Designing a minibinder against Drosophila-family ocnus

The binder covers a surface of ocnus, a fly protein of the Janus/ocnus family, that comprises a short helix, neighbouring strands and glycine-containing loops, with acidic and aromatic side chains among them. The binder itself has 64 residues and two helices.

Target: MVDAKLDALETVNIDEGRFKYILIKVYGKEQTDGTEPSKLIVRGFTRSGFHSDIYDEVTELLQPLGLDSECLGGGKIEHRPDLKHIRIFSYSQGFGKADHYEARKLLLTKYPDYKIEVSDSDAY

Starting binder: SEADAGLSPEERARRQATRERRQRPQDQAMERRLLQFIATSPSDGLREEARQELAQLLRKVAAR

Structure prediction before any mutation:
């Protein structure tokens, strides 16, 4: 493990219910061999009106840690913990469509006992 | 930022240049996508949402 702040960053942080989400690539400190470690994270909150509002909140958190980032797209999540079910769908108008299968892989690290579906429709 | 404390001036400049290099294309791509949605979406609600998001983006870019 080559960047403690990057490693400590939660892989998944989402609310319950139905909300917009984004997939983010976060960069750690460049290593002496010139490589730059990175990590994918999922974020989505019911309080966020736009996908960009999620990204603004995350980048404000990352700034004092010295971690740079890119948004790799977005969509929506429906999170029903009462059913142990997550549905991943839709896209971001501004950031484009995230790789929902990558998001599913990340969500399974926090919710390994869930049914996590991808709905690969072009509907918003 | 506190994360930049203790870095040499050269290292701070390199990190800032990397941040700007990543941010600029993302802003440009987002603007293009939003303009395309405004021009092509059949939904009044989705067009208005995209206009509001575009206005927010342009304010953020101007403040950078």
């Amino acid at each position: 493990m080559v960047d403690a702040k990057l490693d400590a960053l939660e892989t998944v942080n989402i609310d319950e219910g139905r909300f917009k989400y984004i997939l983010i690539k976060v960069y750690g400190k460049e290593q002496t061999d010139g490589t730059e470690p990175s990590k994918l994270i999922v974020r989505g909150f019911t309080r966020s009106g736009f996908h960009s509002d999620i990204y603004d909140e995350v980048t404000e958190l990352l700034q004092p840690l010295g971690l740079d980032s890119e948004c790799l797209g977005g969509g929506k999540i429906e999170h029903r913990p009462d059913l142990k079910h997550i549905r991943i769908f839709s896209y971001s108008q501004g950031f484009g469509k995230a790789d929902h299968y990558e998001a599913r892989k990340l969500l399974l690290t926090k919710y390994p006992d869930y049914k996590i579906e991808v709905s690969d429709s072009d509907a918003y | 930022s506190e994360a930049d404390a203790g870095l040499s001036p050269e290292e701070r400049a390199r990190r800032q240049a990397t941040r700007e290099r990543r941010q600029r294309p993302q802003d440009q791509a987002m603007e293009r996508r939003l303009l395309q949605f405004i021009a092509t979406s059949p939904s009044d609600g989705l067009r208005e949402e995209a206009r509001q998001e575009l206005a927010q983006l342009l304010r953020k870019v101007a403040a950078r």

Every structure and outcome here is computed, and none is measured in a laboratory. Each step makes replacements in the incumbent, the best design so far, and is judged against it. Residues belong to the binder unless assigned to the target.

1. A3I+E49L+K60H changes an alanine resting on target L65 and two residues that form salt bridges, E49 with target K20 and K60 with target D56. The variant is predicted to bind far worse and is dropped. No reliable bound arrangement emerges. Giving up both charge pairs is a plausible cause, though the replacements cannot be separated.

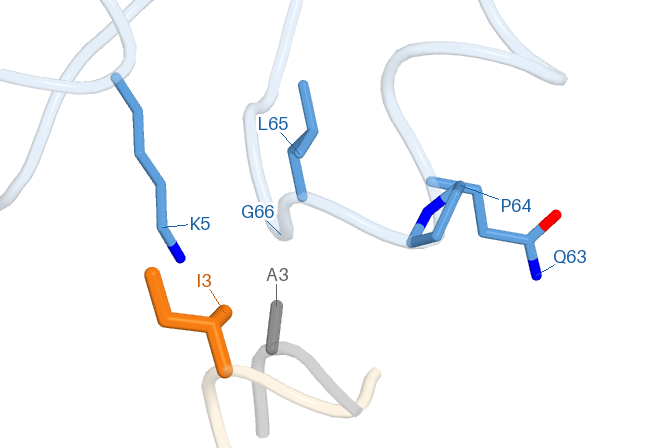
A3I near target Q63, P64 and L65, with the old side chain gray, the new one orange and target residues blue. Throughout, dashed lines are the polar contacts of just the one model drawn; a bond that most other predictions lack is treated as absent in the text.

2. R33Q+L46I alters an arginine lying across target G94 and F95 and a leucine against target Y124. My guess from the prediction is that it weakens binding, so the start stands. I46 keeps its neighbour, but Q33 only grazes the target loop, perhaps lacking arginine's reach.

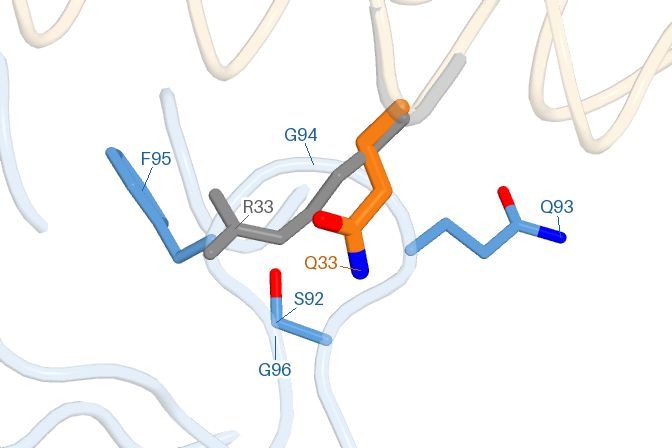
R33Q beside target Q93, G94, F95 and G96.

3. R19M+Q56K replaces an arginine against target D68 and a glutamine hydrogen-bonded to target S52 and D53. Scoring suggests better predicted binding, and this becomes the incumbent. M19 still rests on target D68, while K56 keeps the serine bond and forms salt bridges with target D53 and D56. A positive charge between two carboxylates is the likeliest explanation, although Q23 also gains hydrogen bonds, to target Y55 and S69.

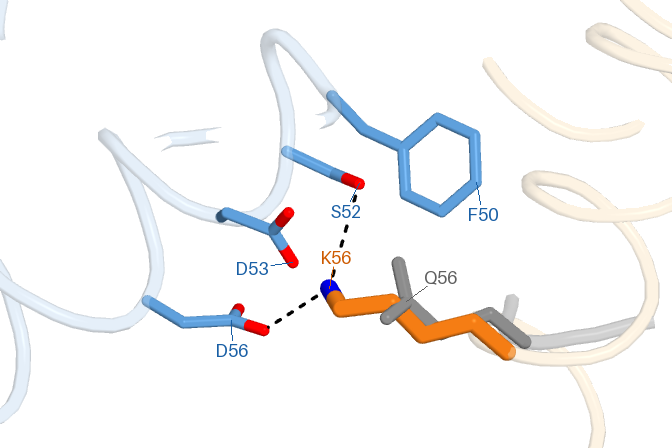
Q56K with target F50, S52, D53 and D56.

4. F37Y+A50V enlarges two residues at target Q93, where F37 packs and A50 makes glancing contact. Once both are in the sequence, predicted affinity is lower, and neither is kept. Both new side chains lean on that glutamine, and K56 loses its packing against target D53. Extra bulk here may nudge the second helix out of place.

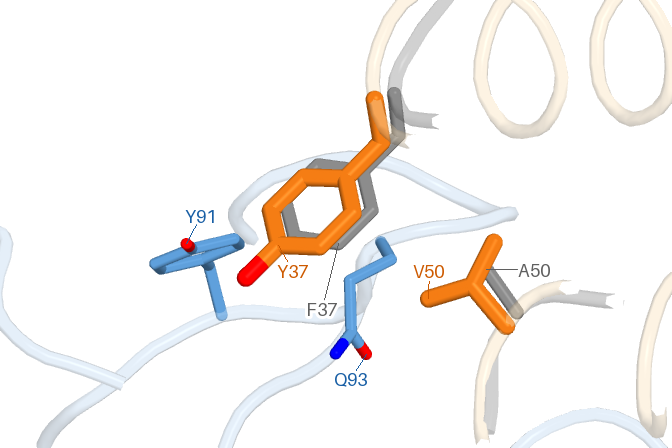
F37Y+A50V near target Y91 and Q93.

5. R15I+Q23E changes an arginine that skims target G66 and the glutamine bonded to target Y55 and the S69 backbone. The variant is predicted to bind about equally, so the incumbent stays. I15 brushes target Q63, E23 has no lasting contact, and Q26 settles against target Y55. The bonds from Q23 appear dispensable, possibly because Q26 compensates.

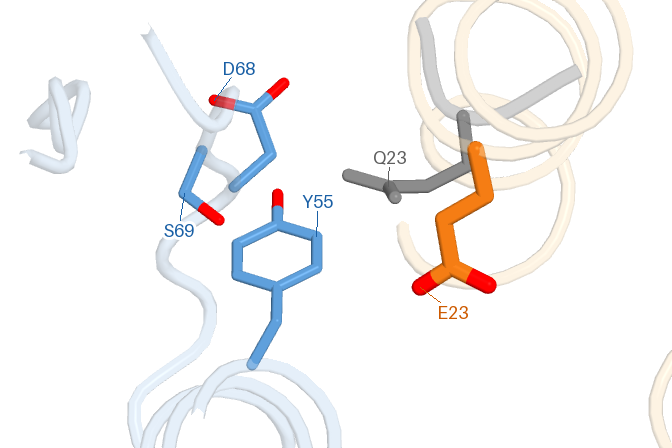
Q23E near target Y55, D68 and S69.

6. Q23R+A50K puts long, positive side chains in place of that same glutamine and the alanine near target Q93. I expect from the model that it weakens binding greatly, and it is discarded. R23 makes only fleeting contacts. K50 hydrogen-bonds to target Q93, but L34 loses that residue and Q26 loses the target S69 backbone. The new bond may come at the price of the surrounding fit.

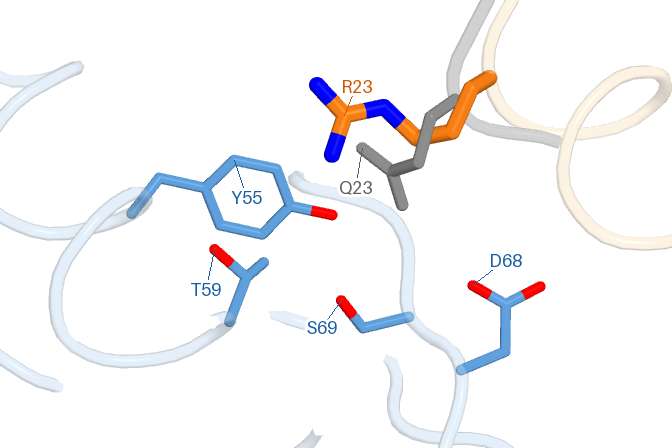
Q23R near target Y55, T59 and S69.

7. E2P+Q23I+P42G changes two loop residues with no regular target contact, along with the glutamine at target Y55 and S69. The computed result suggests poorer binding, leaving the incumbent in place. None of the new residues holds the target. The binder shifts, and R22 loses its packing on target Y27 and D68 and its salt bridge to target E36. That loss could matter, but which replacement causes it is unclear.

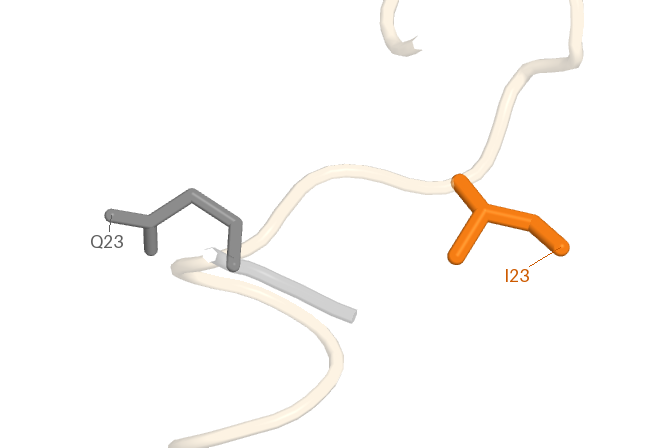
Q23I, with the old binder laid onto the new pose and no target residue close enough to draw.

8. R33L+K56N replaces the arginine over target G94 and F95 and the lysine paired with target D53 and D56. With these in the sequence, predicted affinity falls sharply, and the pair is rejected. The model cannot place the binder with confidence. Asparagine is short and neutral, so it cannot reproduce the lysine's salt bridges, and leucine may cover the loop poorly.

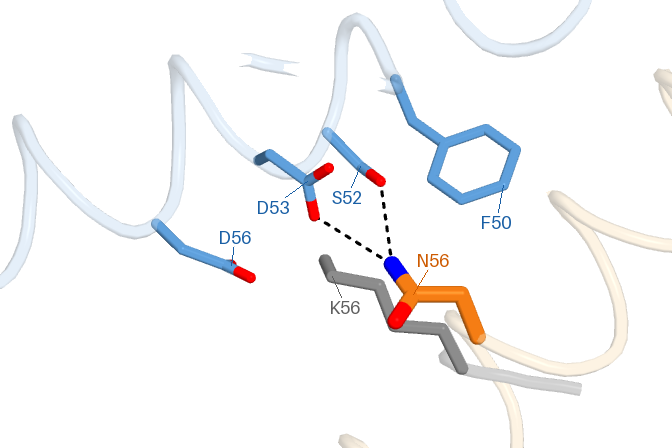
K56N with target F50, S52, D53 and D56.

9. S1H+Q26R changes a terminal serine that brushes target Q63 and a glutamine that packs on target E70 and bonds to the S69 and C71 backbone. The variant is predicted to bind far worse and is set aside. H1 sits free, R26 only grazes target E70, and Q23 loses target Y55. An amide can both donate and accept hydrogen bonds along a strand edge, which the longer, donor-only arginine probably cannot imitate.

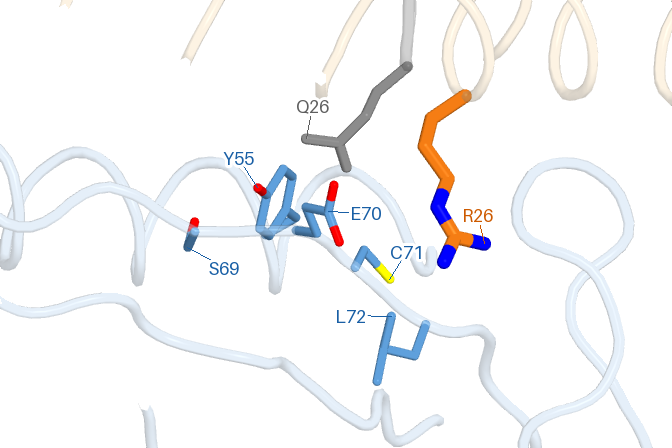
Q26R beside target Y55, S69, E70 and C71.

10. R33L+E49M changes the arginine on the target's G94 loop and the glutamate that pairs with target K20 and rests on F50 and Y124. My reading of the prediction is that it weakens binding greatly, so nothing carries forward. No dependable complex forms in the model. Methionine can pack against rings but offers the lysine no charge, though R33L may share the blame.

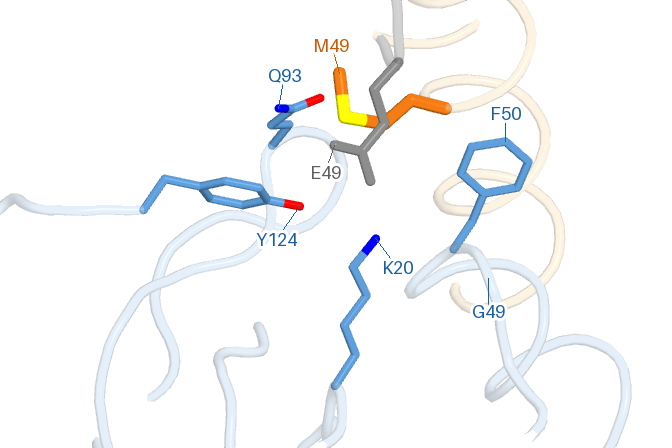
E49M, laid onto the earlier design's pose, with target K20, F50 and Y124.

11. R22V+R33Y+E49D alters those two positions and R22, which lies on target Y27 and forms salt bridges with target E36 and D68. Scoring suggests far poorer predicted binding, and the incumbent remains. The binder's placement is uncertain. Valine cannot pair with acids, and aspartate may be too short for target K20, but three simultaneous changes leave the cause open.

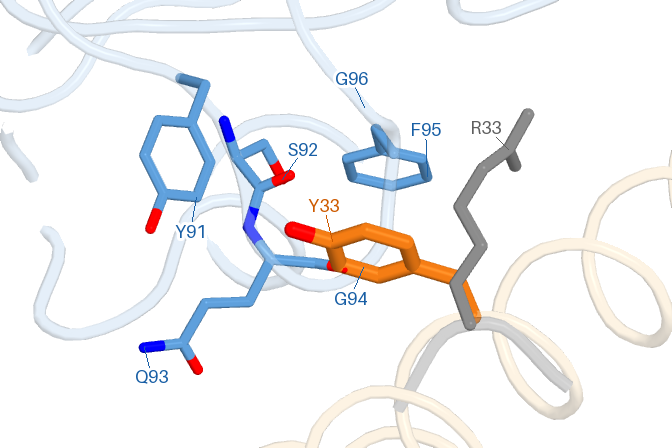
R33Y, laid onto the earlier design's pose, with target Q93, G94, F95 and G96.

12. A3D+F37N replaces an alanine skimming target Q63 and P64 and the phenylalanine against target Q93. Once these are in the sequence, predicted affinity is higher, making this the incumbent. D3 has no steady partner, whereas N37 hydrogen-bonds to both the backbone and side chain of target Q93, and L46 gains packing there. A small amide seems to suit this polar spot better than either aromatic ring, although D3 could contribute.

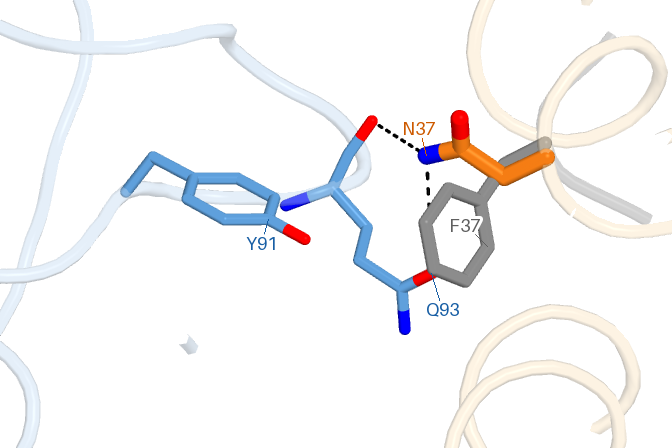
F37N near target Y91 and Q93.

13. P25A+E31S+R51E changes three helical residues, none in regular contact with the target. The variant is predicted to bind better, and all three are carried forward. The new residues also stay clear of the target. Q26 regains its bond to the target S69 backbone, while Q23 loses its hydrogen bonds. The contacts do not explain the gain, but removing a proline may steady the first helix.

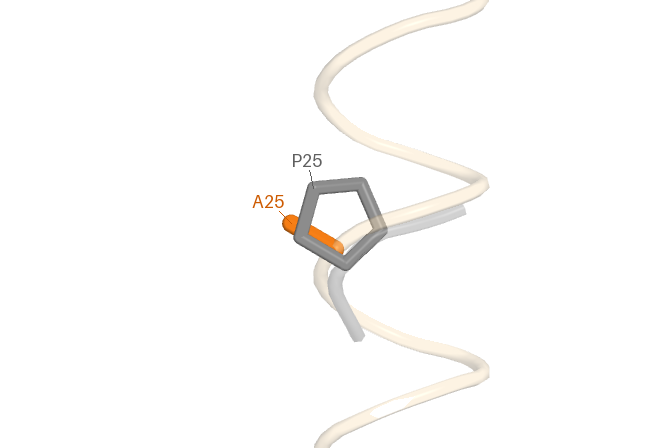
P25A, with no target residue close enough to draw.

14. E49Y+K56T replaces the glutamate bonded to target K20 and Y124 and the lysine bonded to target S52, D53 and D56. I expect from the computation that it weakens binding severely, and it is dropped. Y49 retains only packing on target F50, T56 loses touch, and E53 lets go of target S52. The second helix seems to depend on these polar links.

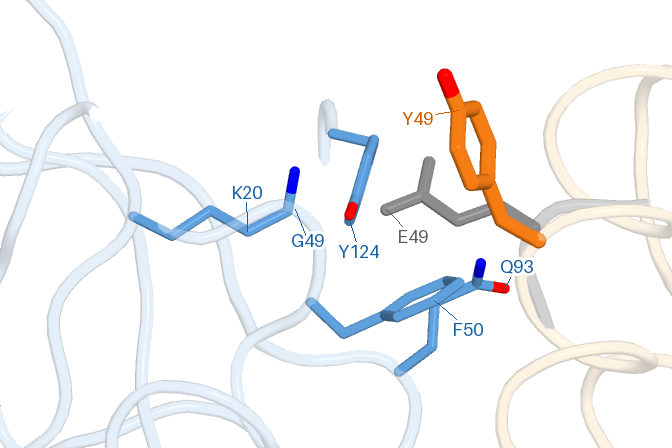
E49Y with target K20, F50 and Y124.

15. R22A+L46H changes the arginine at target Y27, E36 and D68 and the leucine at target Y124 and Q93. The prediction suggests far poorer binding, so the incumbent is unchanged. H46 keeps the leucine's contacts, but A22 has none, and Q26 loses its links to target Y55, S69 and E70. R15 picks up target D68, apparently without making up for this. Losing R22 is the likelier cause.

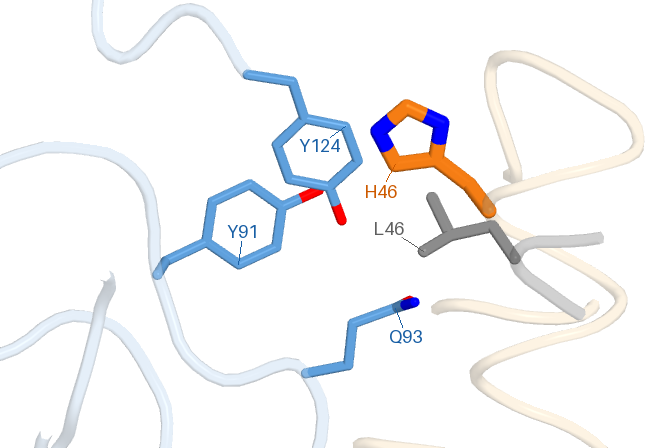
L46H near target Y91, Q93 and Y124.

16. D3M+L34N+K56V changes a free loop aspartate, the leucine on target Q93 and G94, and the lysine between the target's aspartates. With all three in the sequence, predicted affinity is much lower, and none is retained. No convincing docked structure appears. Valine cannot form salt bridges, and asparagine probably packs less well than leucine.

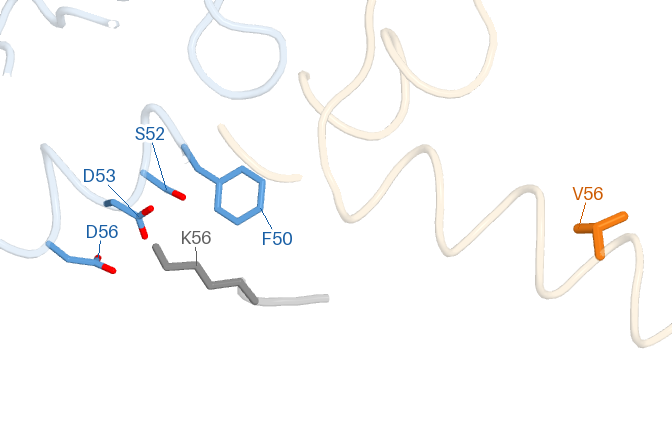
K56V, laid onto the earlier design's pose, with target S52, D53 and D56.

17. R22H+A50G+E53R alters the arginine paired with target E36 and D68, the alanine near target Q93, and a glutamate that rests on target F50 and bonds to S52. The variant is predicted to bind far worse and is rejected. Its position on the target is unresolved. Histidine is shorter and mostly neutral, glycine can loosen a helix, and arginine cannot accept glutamate's hydrogen bonds, so any could be responsible.

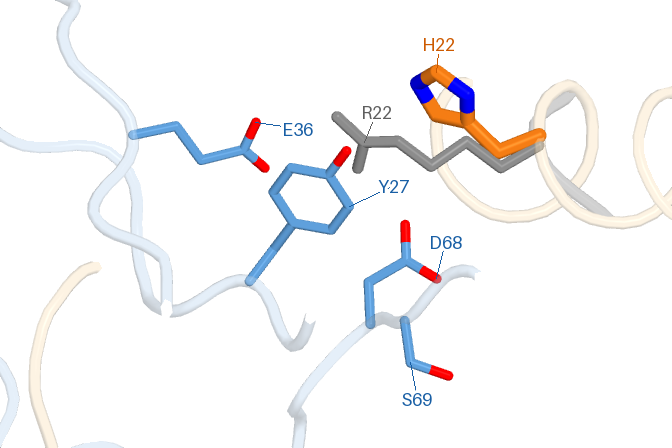
R22H, laid onto the earlier design's pose, with target Y27, E36 and D68.

18. L34Q+E53Q puts glutamine in place of the leucine on target Q93 and G94 and the glutamate at target S52. My guess from the model is that it weakens binding greatly, and the incumbent stays. No trustworthy binding mode is found. The loop may need a nonpolar partner, or the serine region a charged acceptor, or both.

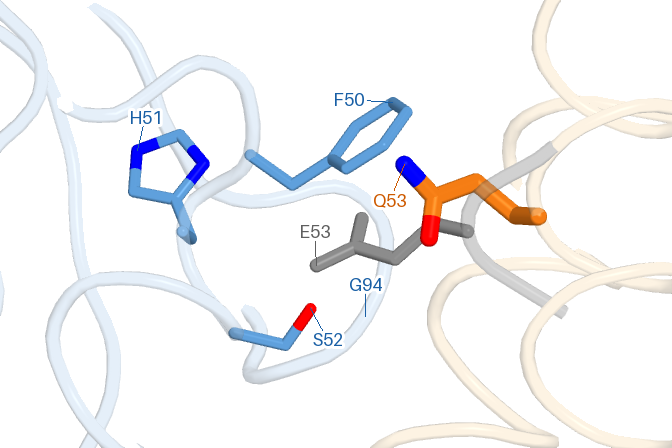
E53Q near target F50, H51 and S52.

The best design overall is the one from step 13, carrying A3D+R19M+P25A+E31S+F37N+R51E+Q56K. It has a confidently modelled interface and is predicted to bind far better than the start.

Final binder: SEDDAGLSPEERARRQATMERRQRAQDQAMSRRLLQNIATSPSDGLREEAEQELAKLLRKVAAR

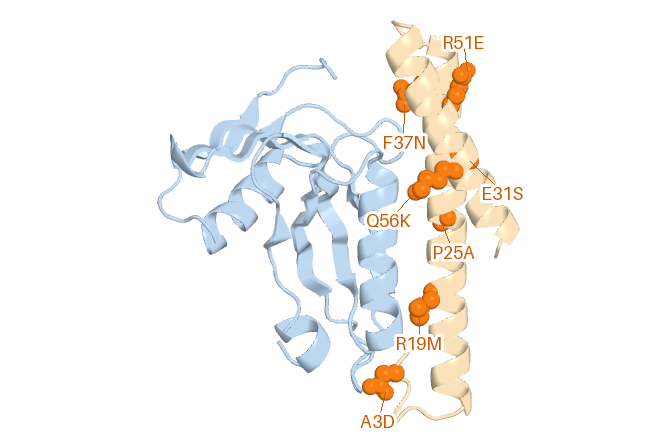
The final complex, with the target pale blue, the binder pale orange and side chains that differ from the start as orange spheres.

For this target, the predictions favor charged and polar anchors on both helices. On the first, they favor arginine at 22 for target E36 and D68, and glutamine at 26 for the backbone of target S69 and C71. M30, R33 and L34 cover the target loop from Q93 to G96, with a small amide at 37 bonding to target Q93. On the second helix, they favor glutamate at 49 for target K20 and Y124, glutamate at 53 for target S52, and lysine at 56 for target D53 and D56, supported by K60.

They disfavor shortening or neutralizing these anchors, making position 34 polar, and adding bulk at 50. Residues away from the interface are worth varying too, a proline within a helix in particular. Because every replacement came with others, these preferences are inferences from combinations.